# Editing a nanobody against a PaaI family thioesterase

The surface this nanobody covers is a patch of strands, loops and helix on a PaaI family thioesterase from Sphingomonadaceae. All structures and binding outcomes here are computational estimates, and none has been measured.

Target sequence: MIVRLDPDGRARTRMFPERRHTNLADNLHGGTILSLIDVSLFSCSRMFGLIEAGTSVTLDLSVQFLGAGKADQPLDAVAELLKETRRLLFLRGLVEQDGEAIAAYSGTIRKPTAR

Starting nanobody: QVQLQESGGGLVQAGGSLRLSCAASGNIDNIISMGWYRQAPGKERELVAGIRVVGSTKYADSVKGRFTISRDNAKNTVYLQMNSLKPEDTAVYYCAVRQFVDTETGKKKRYWGQGTQVTVSS

Here is the predicted structure of the unmutated complex.
């Protein structure tokens, strides 16, 4: 997976799904989309500079599946920070492919304990 | 590589105001933060104000309440509004960006503008 900070202040996590990630109708499995979303919450928090590498915990994740994804083209989770507290990060994002929304999500991350 | 264009410096009377601008162009992906440093003659360069990509801000104690940093994401431009200027604010002001140079390793680098002179007369 590839991670980037976009110029607009959002963080982008990209994967390239393959045929093994599809169901019998040639659509991406919901589990593949959920895996990208889970990685996105952690990766964008690191890229925003809000956590160091280490253990963080997803406390809450809500996902709306909006459309079908396809193999053999880029699949992006694009996330933004909604709020930061001492212990928590509140994030939202959109999974996109070829200009189309595939899923929308929100999540809460507990930051690692300070050393 | 990212390129930084600074503007807005000059000569101003004590108690006056200036607004500095810094436009980023070229490789503008992976910018973590933008900000302003200053260096007075005979002193080391010091942080004045910074703004992270997520919008949070940080200020040197000597400028809190007088200076405000802001960012226009659409223009990739950061601003420093400097109010109630004092002679001790006289310095060369440098725009800086902090950017990932390798997202796999997390390696970061800071890039500097050319600097703009701010002179506050009594």
């Amino acid at each position: 997976m590839i991670v980037r900070l976009d110029p607009d202040g959002r963080a982008r996590t990209r994967m390239f799904p393959e045929r093994r990630h599809t169901n019998l109708a040639d659509n991406l499995h919901g589990g593949t989309i959920l895996s990208l979303i889970d990685v996105s919450l952690f990766s964008c928090s690191r890229m925003f500079g809000l956590i160091e590498a280490g253990t963080s915990v997803t406390l809450d994740l809500s996902v709306q599946f909006l459309g079908a994804g396809k193999a053999d083209q880029p699949l992006d989770a694009v996330a933004e920070l909604l709020k930061e507290t001492r212990r928590l990060l509140f994030l939202r994002g959109l999974v996109e492919q070829d200009g189309e929304a595939i899923a929308a999500y929100s999540g809460t991350i507990r930051k690692p304990t300070a050393r | 590589q990212v390129q930084l264009q600074e503007s807005g410096g000059g000569l101003v009377q004590a108690g006056g105001s200036l607004r500095l601008s810094c436009a980023a162009s070229g490789n503008i992906d992976n910018i973590i933060s933008m900000g302003w440093y200053r260096q007075a003659p005979g002193k080391e360069r010091e942080l004045v104000a910074g703004i992270r990509v997520v919008g949070s801000t940080k200020y040197a104690d000597s400028v809190k309440g007088r200076f405000t940093i802001s960012r226009d994401n659409a223009k990739n431009t950061v601003y420093l509004q400097m109010n109630s200027l004092k002679p001790e604010d006289t310095a060369v002001y440098y725009c800086a960006v902090r950017q990932f140079v390798d997202t796999e390793t997390g390696k970061k680098k800071r890039y500097w503008g050319q600097g703009t002179q701010v002179t506050v007369s009594s």

Residues are numbered sequentially along each chain, without an antibody numbering scheme. Each variant is made from the best design so far and compared with it. The first reference is the starting nanobody, which cannot be placed reliably on the target.

## V53P

Problem: Does V53P, in CDR2, leave the binder binding better or worse than the starting design?

Solution: Worse, by prediction, so the valine stays. Neither version has a dependable position on the target, so contacts cannot explain the result. Proline restricts the backbone and removes an amide hydrogen, which may disturb this loop.

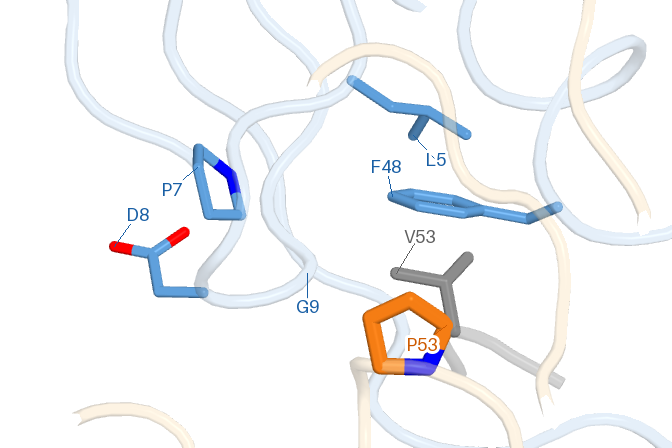
V53P, with the old side chain in gray, the new one in orange and target residues L5, P7, D8, G9 and F48 in blue. Dashes in these pictures mark polar contacts in a single prediction; some don't hold up in repeat predictions, and the text doesn't count them.

## F100R

Problem: Following F100R in CDR3, how does the binder compare with the best design so far?

Solution: It is predicted to bind worse, and the edit is dropped. An aromatic ring gives way to a flexible, positively charged side chain, but with both placements uncertain, no particular contact can be blamed.

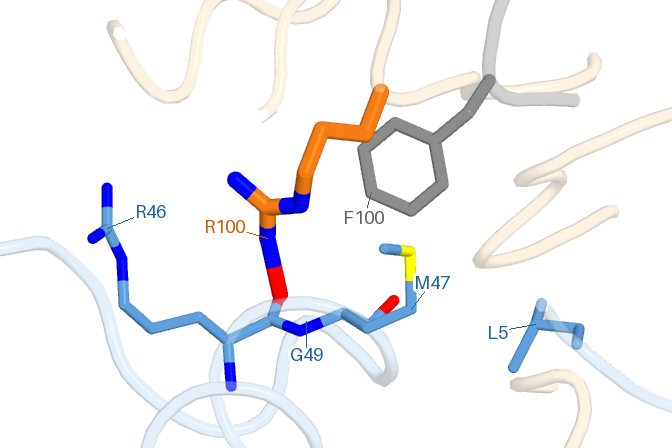
F100R with target residues L5, R46, M47 and G49.

## G106Y

Problem: How does predicted affinity change with G106Y in CDR3?

Solution: It rises, and the edit is carried forward. The binder now adopts a credible pose, with Y106 resting against R46 and M47 on the target's helix. Glycine has no side chain to offer, whereas a flat ring can plausibly lie along the long side chains of arginine and methionine.

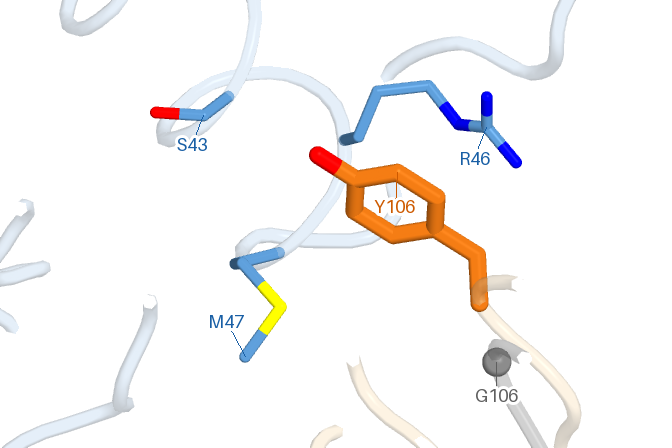
G106Y with target residues S43, R46 and M47.

## N30V

Problem: What does N30V, in CDR1, do to binding?

Solution: It sharply erodes predicted binding, so N30 stays. The asparagine hydrogen-bonds to the backbone of target L5, in a strand. Valine's side chain cannot make that bond, and the variant has no reliable pose, suggesting that this polar contact helps locate the binder.

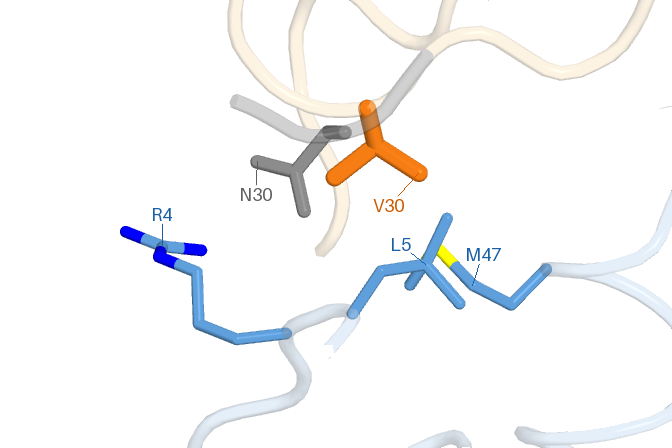
N30V with target residues R4, L5 and M47.

## Y106L

Problem: Does Y106L make the binder–target association less stable?

Solution: Yes, much less stable in the model, and Y106 is retained. The tyrosine lies against target R46 and M47, while with leucine the binder's placement becomes uncertain. Hydrophobicity alone seems insufficient here, perhaps because a branched side chain lacks the ring's flat face.

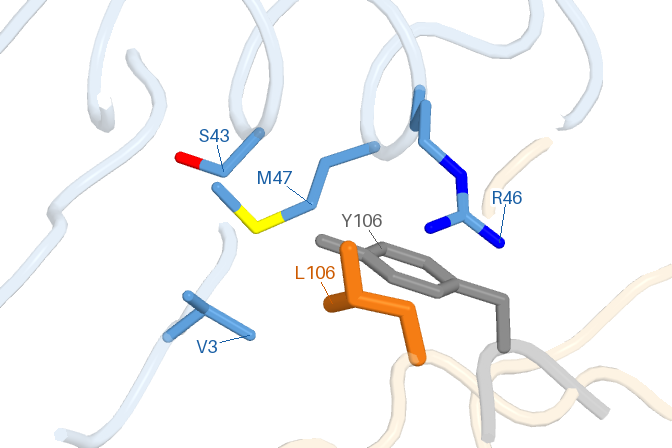
Y106L with target residues V3, S43, R46 and M47.

## K108R

Problem: Would K108R, in CDR3, count as an affinity-maturing change?

Solution: No, it erodes predicted affinity and is discarded. K108 forms a salt bridge with target E52. Arginine keeps the positive charge, yet the variant cannot be docked with confidence. Its broader tip may fit less well, though the contacts do not settle this.

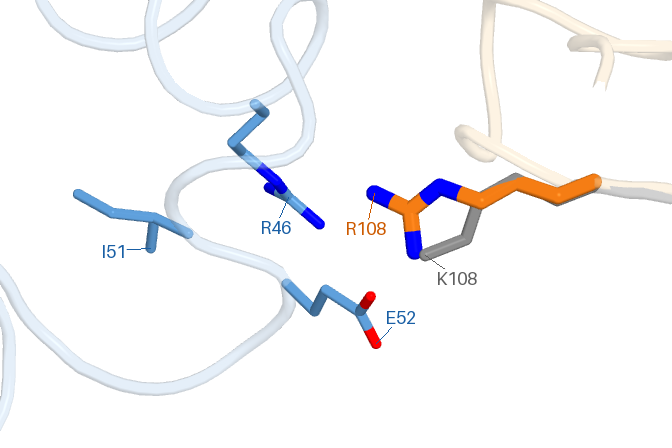
K108R with target residues R46, I51 and E52.

## N30L

Problem: Does N30L leave binding better or worse than in the best design so far?

Solution: Far worse, as computed, so N30 remains. Leucine is close to asparagine in size but cannot reproduce its side-chain hydrogen bond to the backbone of target L5. As with valine, no dependable pose emerges, which points to the amide's chemistry mattering more than its bulk.

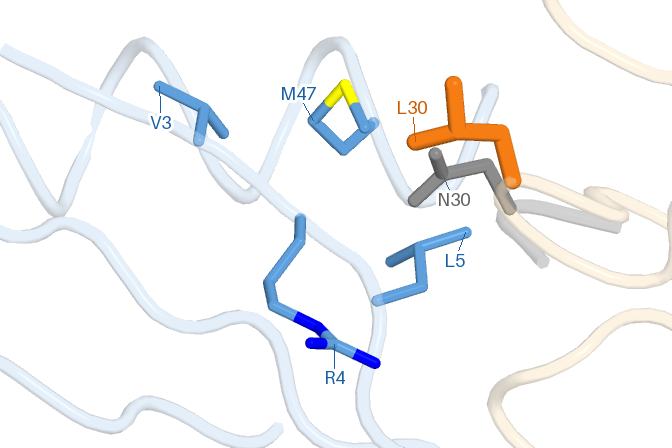
N30L with target residues V3, R4, L5 and M47.

## V53I

Problem: Following V53I, how does the binder compare with the best design so far?

Solution: It is expected to bind comparably, and V53 stays. Valine touches target L5 and F48, while the longer isoleucine touches L5 and G9. In CDR1, I28 now meets target P7, D29 meets R4, and N30 gains a backbone-to-backbone hydrogen bond with L5. Meanwhile, binder N73 loses its bond to the P7 backbone and F100 leaves L5. These shifts appear to cancel out.

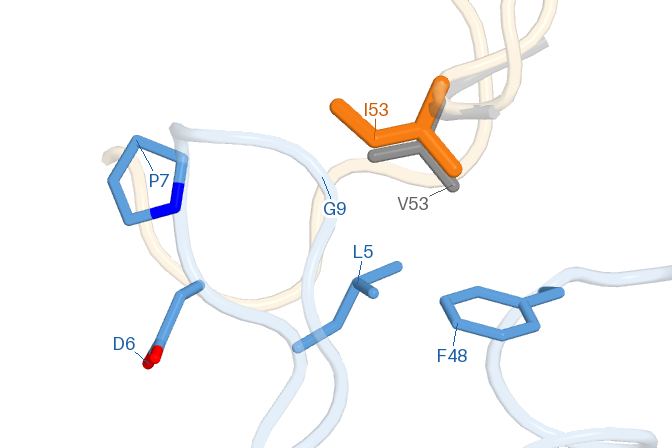
V53I with target residues L5, D6, P7, G9 and F48.

## F100Y

Problem: What change in predicted affinity results from F100Y?

Solution: It rises, and Y100 joins the best design so far. The ring still sits against target L5 and M47, and the residue now hydrogen-bonds to the backbone of R46 and M47. The added hydroxyl probably finds exposed carbonyls near the end of the helix.

Elsewhere, binder I28 reaches target P7, while N30 contacts R4 and pairs backbones with L5. Binder V53 leaves L5, N73 loses its bond to P7, and K108 gives up its salt bridge with target E52, so that bridge looks dispensable.

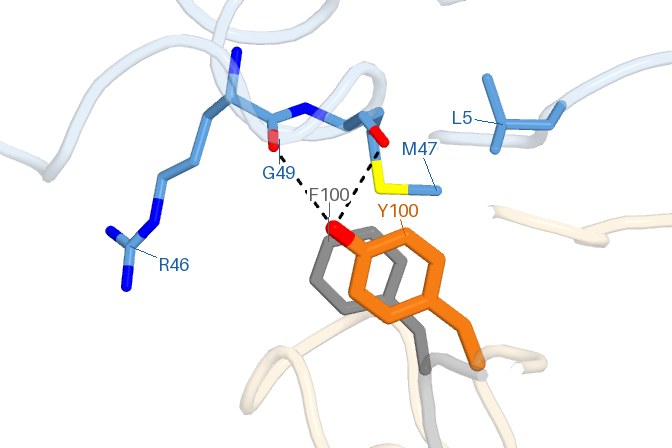
F100Y with target residues L5, R46, M47 and G49.

## Y106H

Problem: How does Y106H change binding to the target?

Solution: It leaves predicted binding about as it is, so Y106 is kept. Histidine holds the contact with target R46 but lets go of M47. Taken with the glycine and leucine results, this suggests that a flat ring against R46 is what counts.

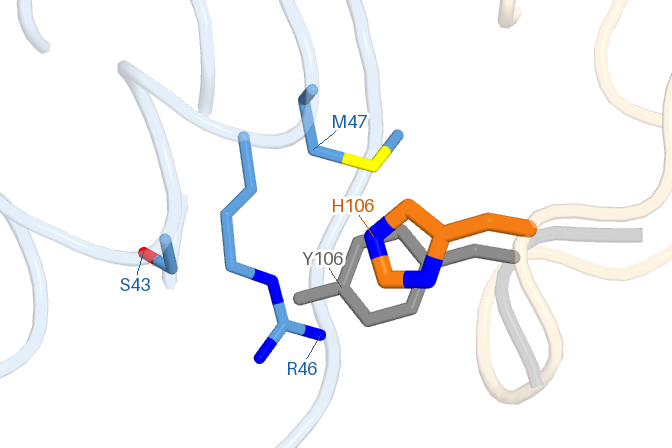
Y106H with target residues S43, R46 and M47.

## R52M

Problem: Does R52M, in CDR2, make the association less stable?

Solution: No, the modelled association becomes more stable, and the edit is adopted. Binder R52 forms a salt bridge with target E84. Methionine gives that up and only grazes target F48, but binder I32 now settles against F48 too. The gain may be indirect, with removal of a bulky charged group letting a hydrophobic patch close up.

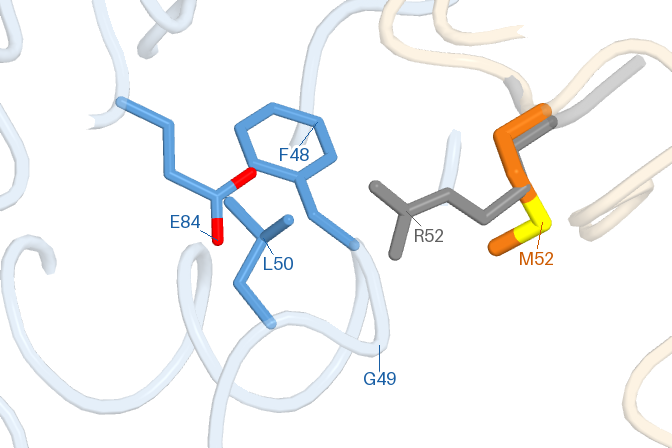
R52M with target residues F48, G49, L50 and E84.

## Y100F

Problem: With M52 in place, would Y100F mature affinity?

Solution: No, predicted affinity drops steeply, and Y100 stays. Phenylalanine still touches target L5 and M47 but loses the hydrogen bonding to the R46 and M47 backbone. Binder D29 also loses its salt bridge with target R4. New contacts from binder M52 to G49 and T103 to V3, and the return of K108's bridge to target E52, do not compensate. The edit removes only the hydroxyl, making a strong case for that group.

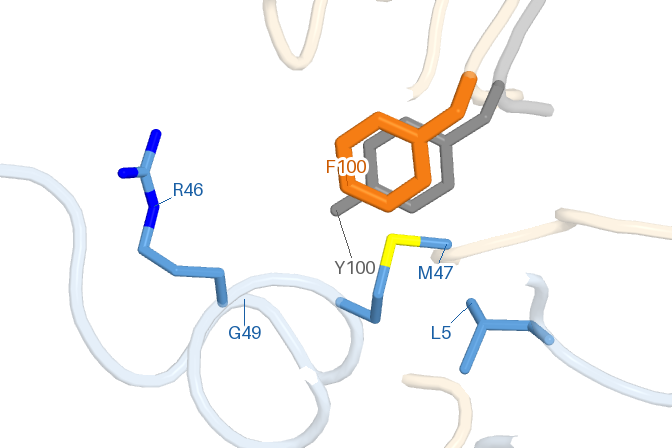
Y100F with target residues L5, R46, M47 and G49.

## Y100G

Problem: Is binding better or worse after Y100G?

Solution: Far worse, by prediction, and the variant is set aside. Glycine removes the ring that meets target L5 and M47, along with the hydroxyl that reaches the helix backbone. The binder no longer has a well-defined position, as might be expected on losing an anchor.

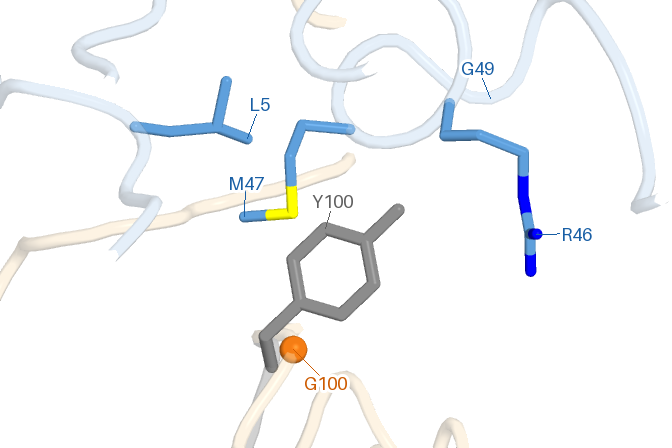
Y100G laid onto the earlier design's pose, with target residues L5, R46, M47 and G49.

## N30Y

Problem: Following N30Y, how does the binder compare with the best design so far?

Solution: It is predicted to bind far worse, so N30 is retained. Asparagine touches target R4 and bonds to the L5 backbone through its side chain and its own backbone. Tyrosine touches R4, L5 and M47 but loses that hydrogen bonding. Binder I28, I32 and V53 also come away from target P7, F48 and G9 respectively, although K108 regains target E52. The large ring probably displaces CDR1 from its close fit along the strand.

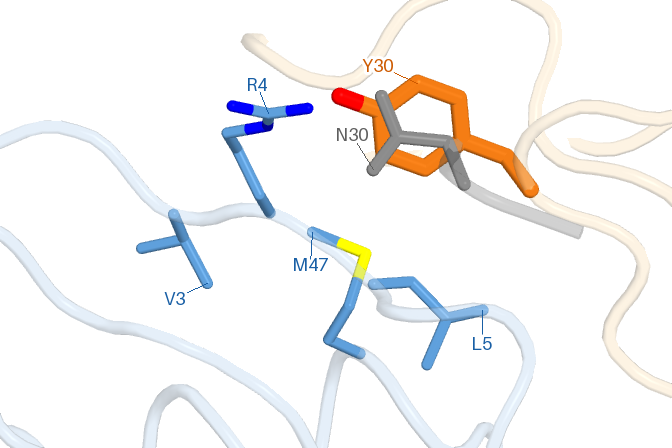
N30Y with target residues V3, R4, L5 and M47.

## Y100P

Problem: How does predicted affinity respond to Y100P?

Solution: It falls heavily, and the tyrosine stays. Proline's small ring folds back onto its own backbone, so it is unlikely to span target L5 and M47, and it has no hydroxyl for the helix backbone. It may also bend CDR3. No trustworthy pose remains.

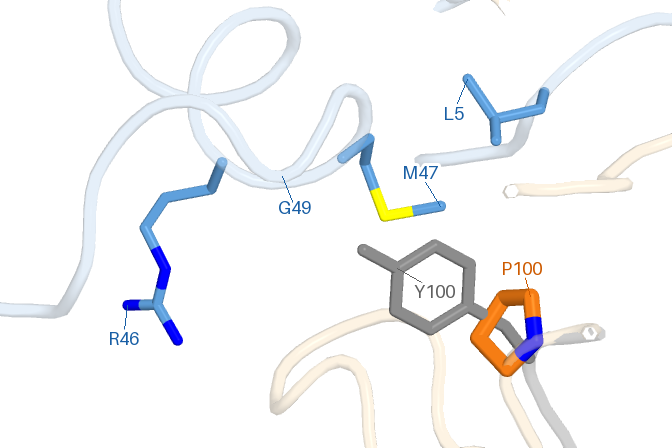
Y100P laid onto the earlier design's pose, with target residues L5, R46, M47 and G49.

## I28S

Problem: What does I28S, in CDR1, do to binding?

Solution: It erodes predicted binding and is not kept. Isoleucine leans on P7, in a target loop, while serine makes no lasting contact with the target. Proline's nonpolar ring likely favors a hydrophobic partner with more reach than serine has.

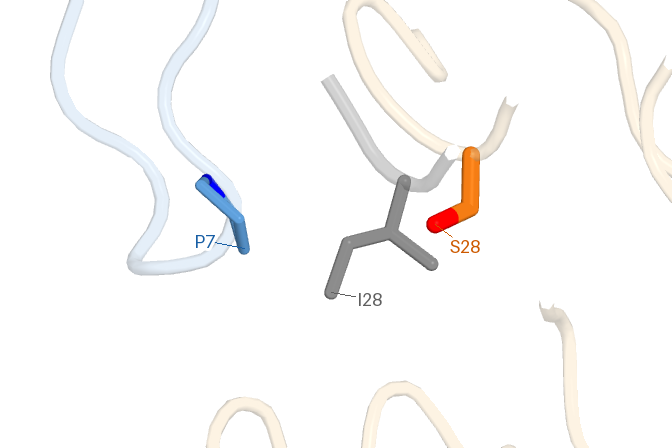
I28S with target residue P7.

## D29Q

Problem: Does D29Q, in CDR1, make the association less stable?

Solution: Yes, it is computed to be less stable, so the edit is dropped. Aspartate forms a salt bridge with target R4, whereas neutral glutamine touches P7 instead. Binder R71 gains a hydrogen bond to the P7 backbone, but the new contacts apparently fail to make up for leaving R4.

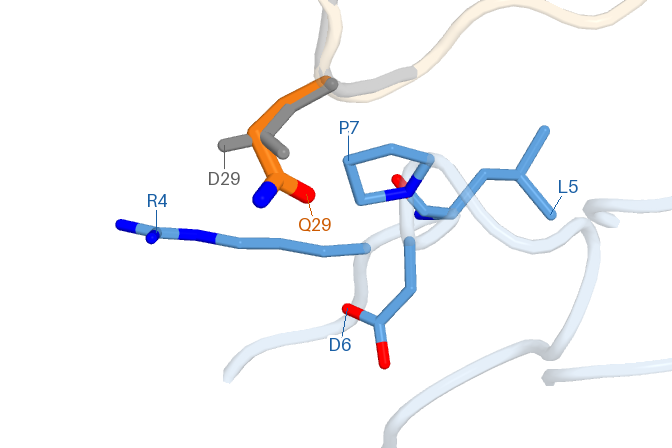
D29Q with target residues R4, L5, D6 and P7.

## D29F

Problem: Would D29F be considered an affinity-maturing change?

Solution: Yes, it improves predicted affinity and is carried forward. The salt bridge with target R4 disappears again, but phenylalanine spreads across R4, D6 and P7. A negative charge is therefore not required. An exposed salt bridge competes with water, and a broad ring that stays against R4 can plausibly offer more than either aspartate or glutamine.

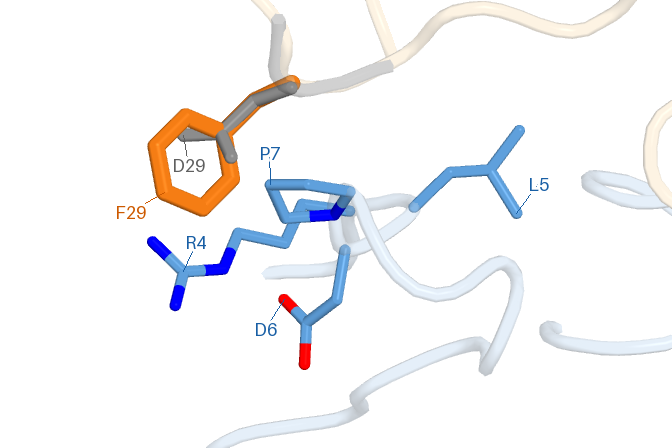
D29F with target residues R4, L5, D6 and P7.

## Y100I

Problem: Does Y100I leave the binder binding better or worse than the best design so far?

Solution: Far worse in the model, and Y100 is kept. Isoleucine still touches target M47 but loses L5 and the hydrogen bonding to the helix backbone. Framework residue N73 also loses its bond to the backbone of target D8. A shorter, purely hydrophobic side chain seems unable to bridge strand and helix.

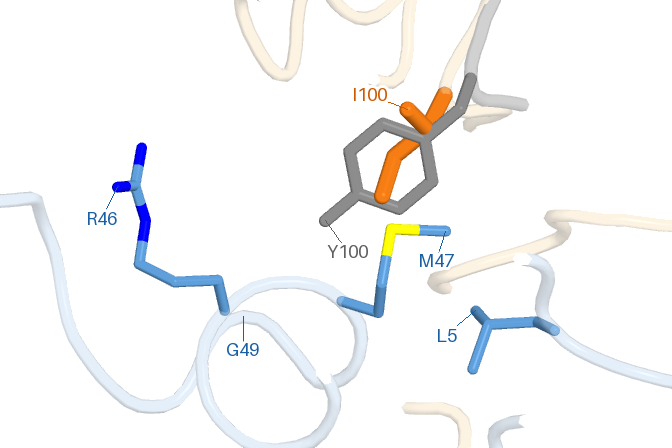
Y100I with target residues L5, R46, M47 and G49.

## The resulting design

The best design overall carries D29F/R52M/F100Y/G106Y. It is predicted to bind far better than the starting nanobody, and its modelled interface is confident.

Final sequence: QVQLQESGGGLVQAGGSLRLSCAASGNIFNIISMGWYRQAPGKERELVAGIMVVGSTKYADSVKGRFTISRDNAKNTVYLQMNSLKPEDTAVYYCAVRQYVDTETYKKKRYWGQGTQVTVSS

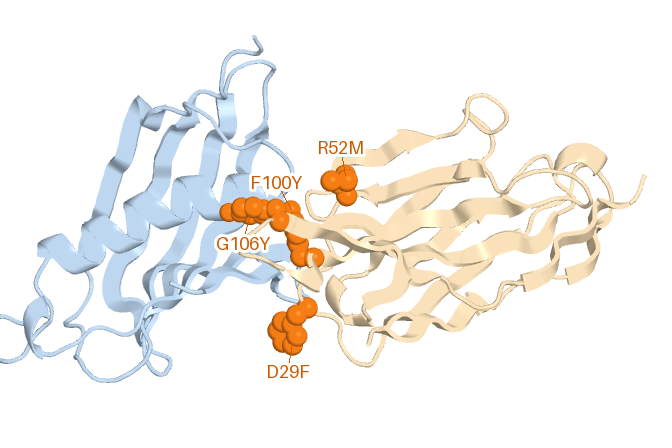
The whole final complex, with the target in pale blue, the binder in pale orange and the side chains that differ from the start as orange spheres.

## What this target wants from a binder

The predictions favor a binder that holds the target's strand and loop from R4 to G9 together with the helix at R46 to F48. Binder positions 30 and 100 are especially sensitive, and both hydrogen-bond to the target's backbone. Position 30 favors asparagine, whose small amide reaches the L5 backbone. Position 100 favors tyrosine, with its ring against L5 and M47 and its hydroxyl toward the R46 and M47 backbone.

Around these anchors, the models favor rings and nonpolar surfaces. Binder position 106 suits tyrosine or histidine against target R46, position 29 suits phenylalanine across R4, D6 and P7, and position 28 suits isoleucine against P7. At binder position 52, methionine is preferred to arginine, and at 53 valine and isoleucine do about equally well. Binder I32, V53 and V54 gather around target F48, with V54 extending to L50 and L81. Binder T103 meets M47 and N73 meets D8, though positions 32, 54, 73 and 103 are untested by edits.

The predictions argue against replacing N30 with a hydrophobic or bulky residue, or removing the hydroxyl or ring from Y100. They also disfavor serine at 28, glutamine at 29, proline at 53, glycine or leucine at 106, and arginine at 108. Salt bridges need not be preserved for their own sake, since those to target R4, E52 and E84 each disappear in a variant predicted to bind better.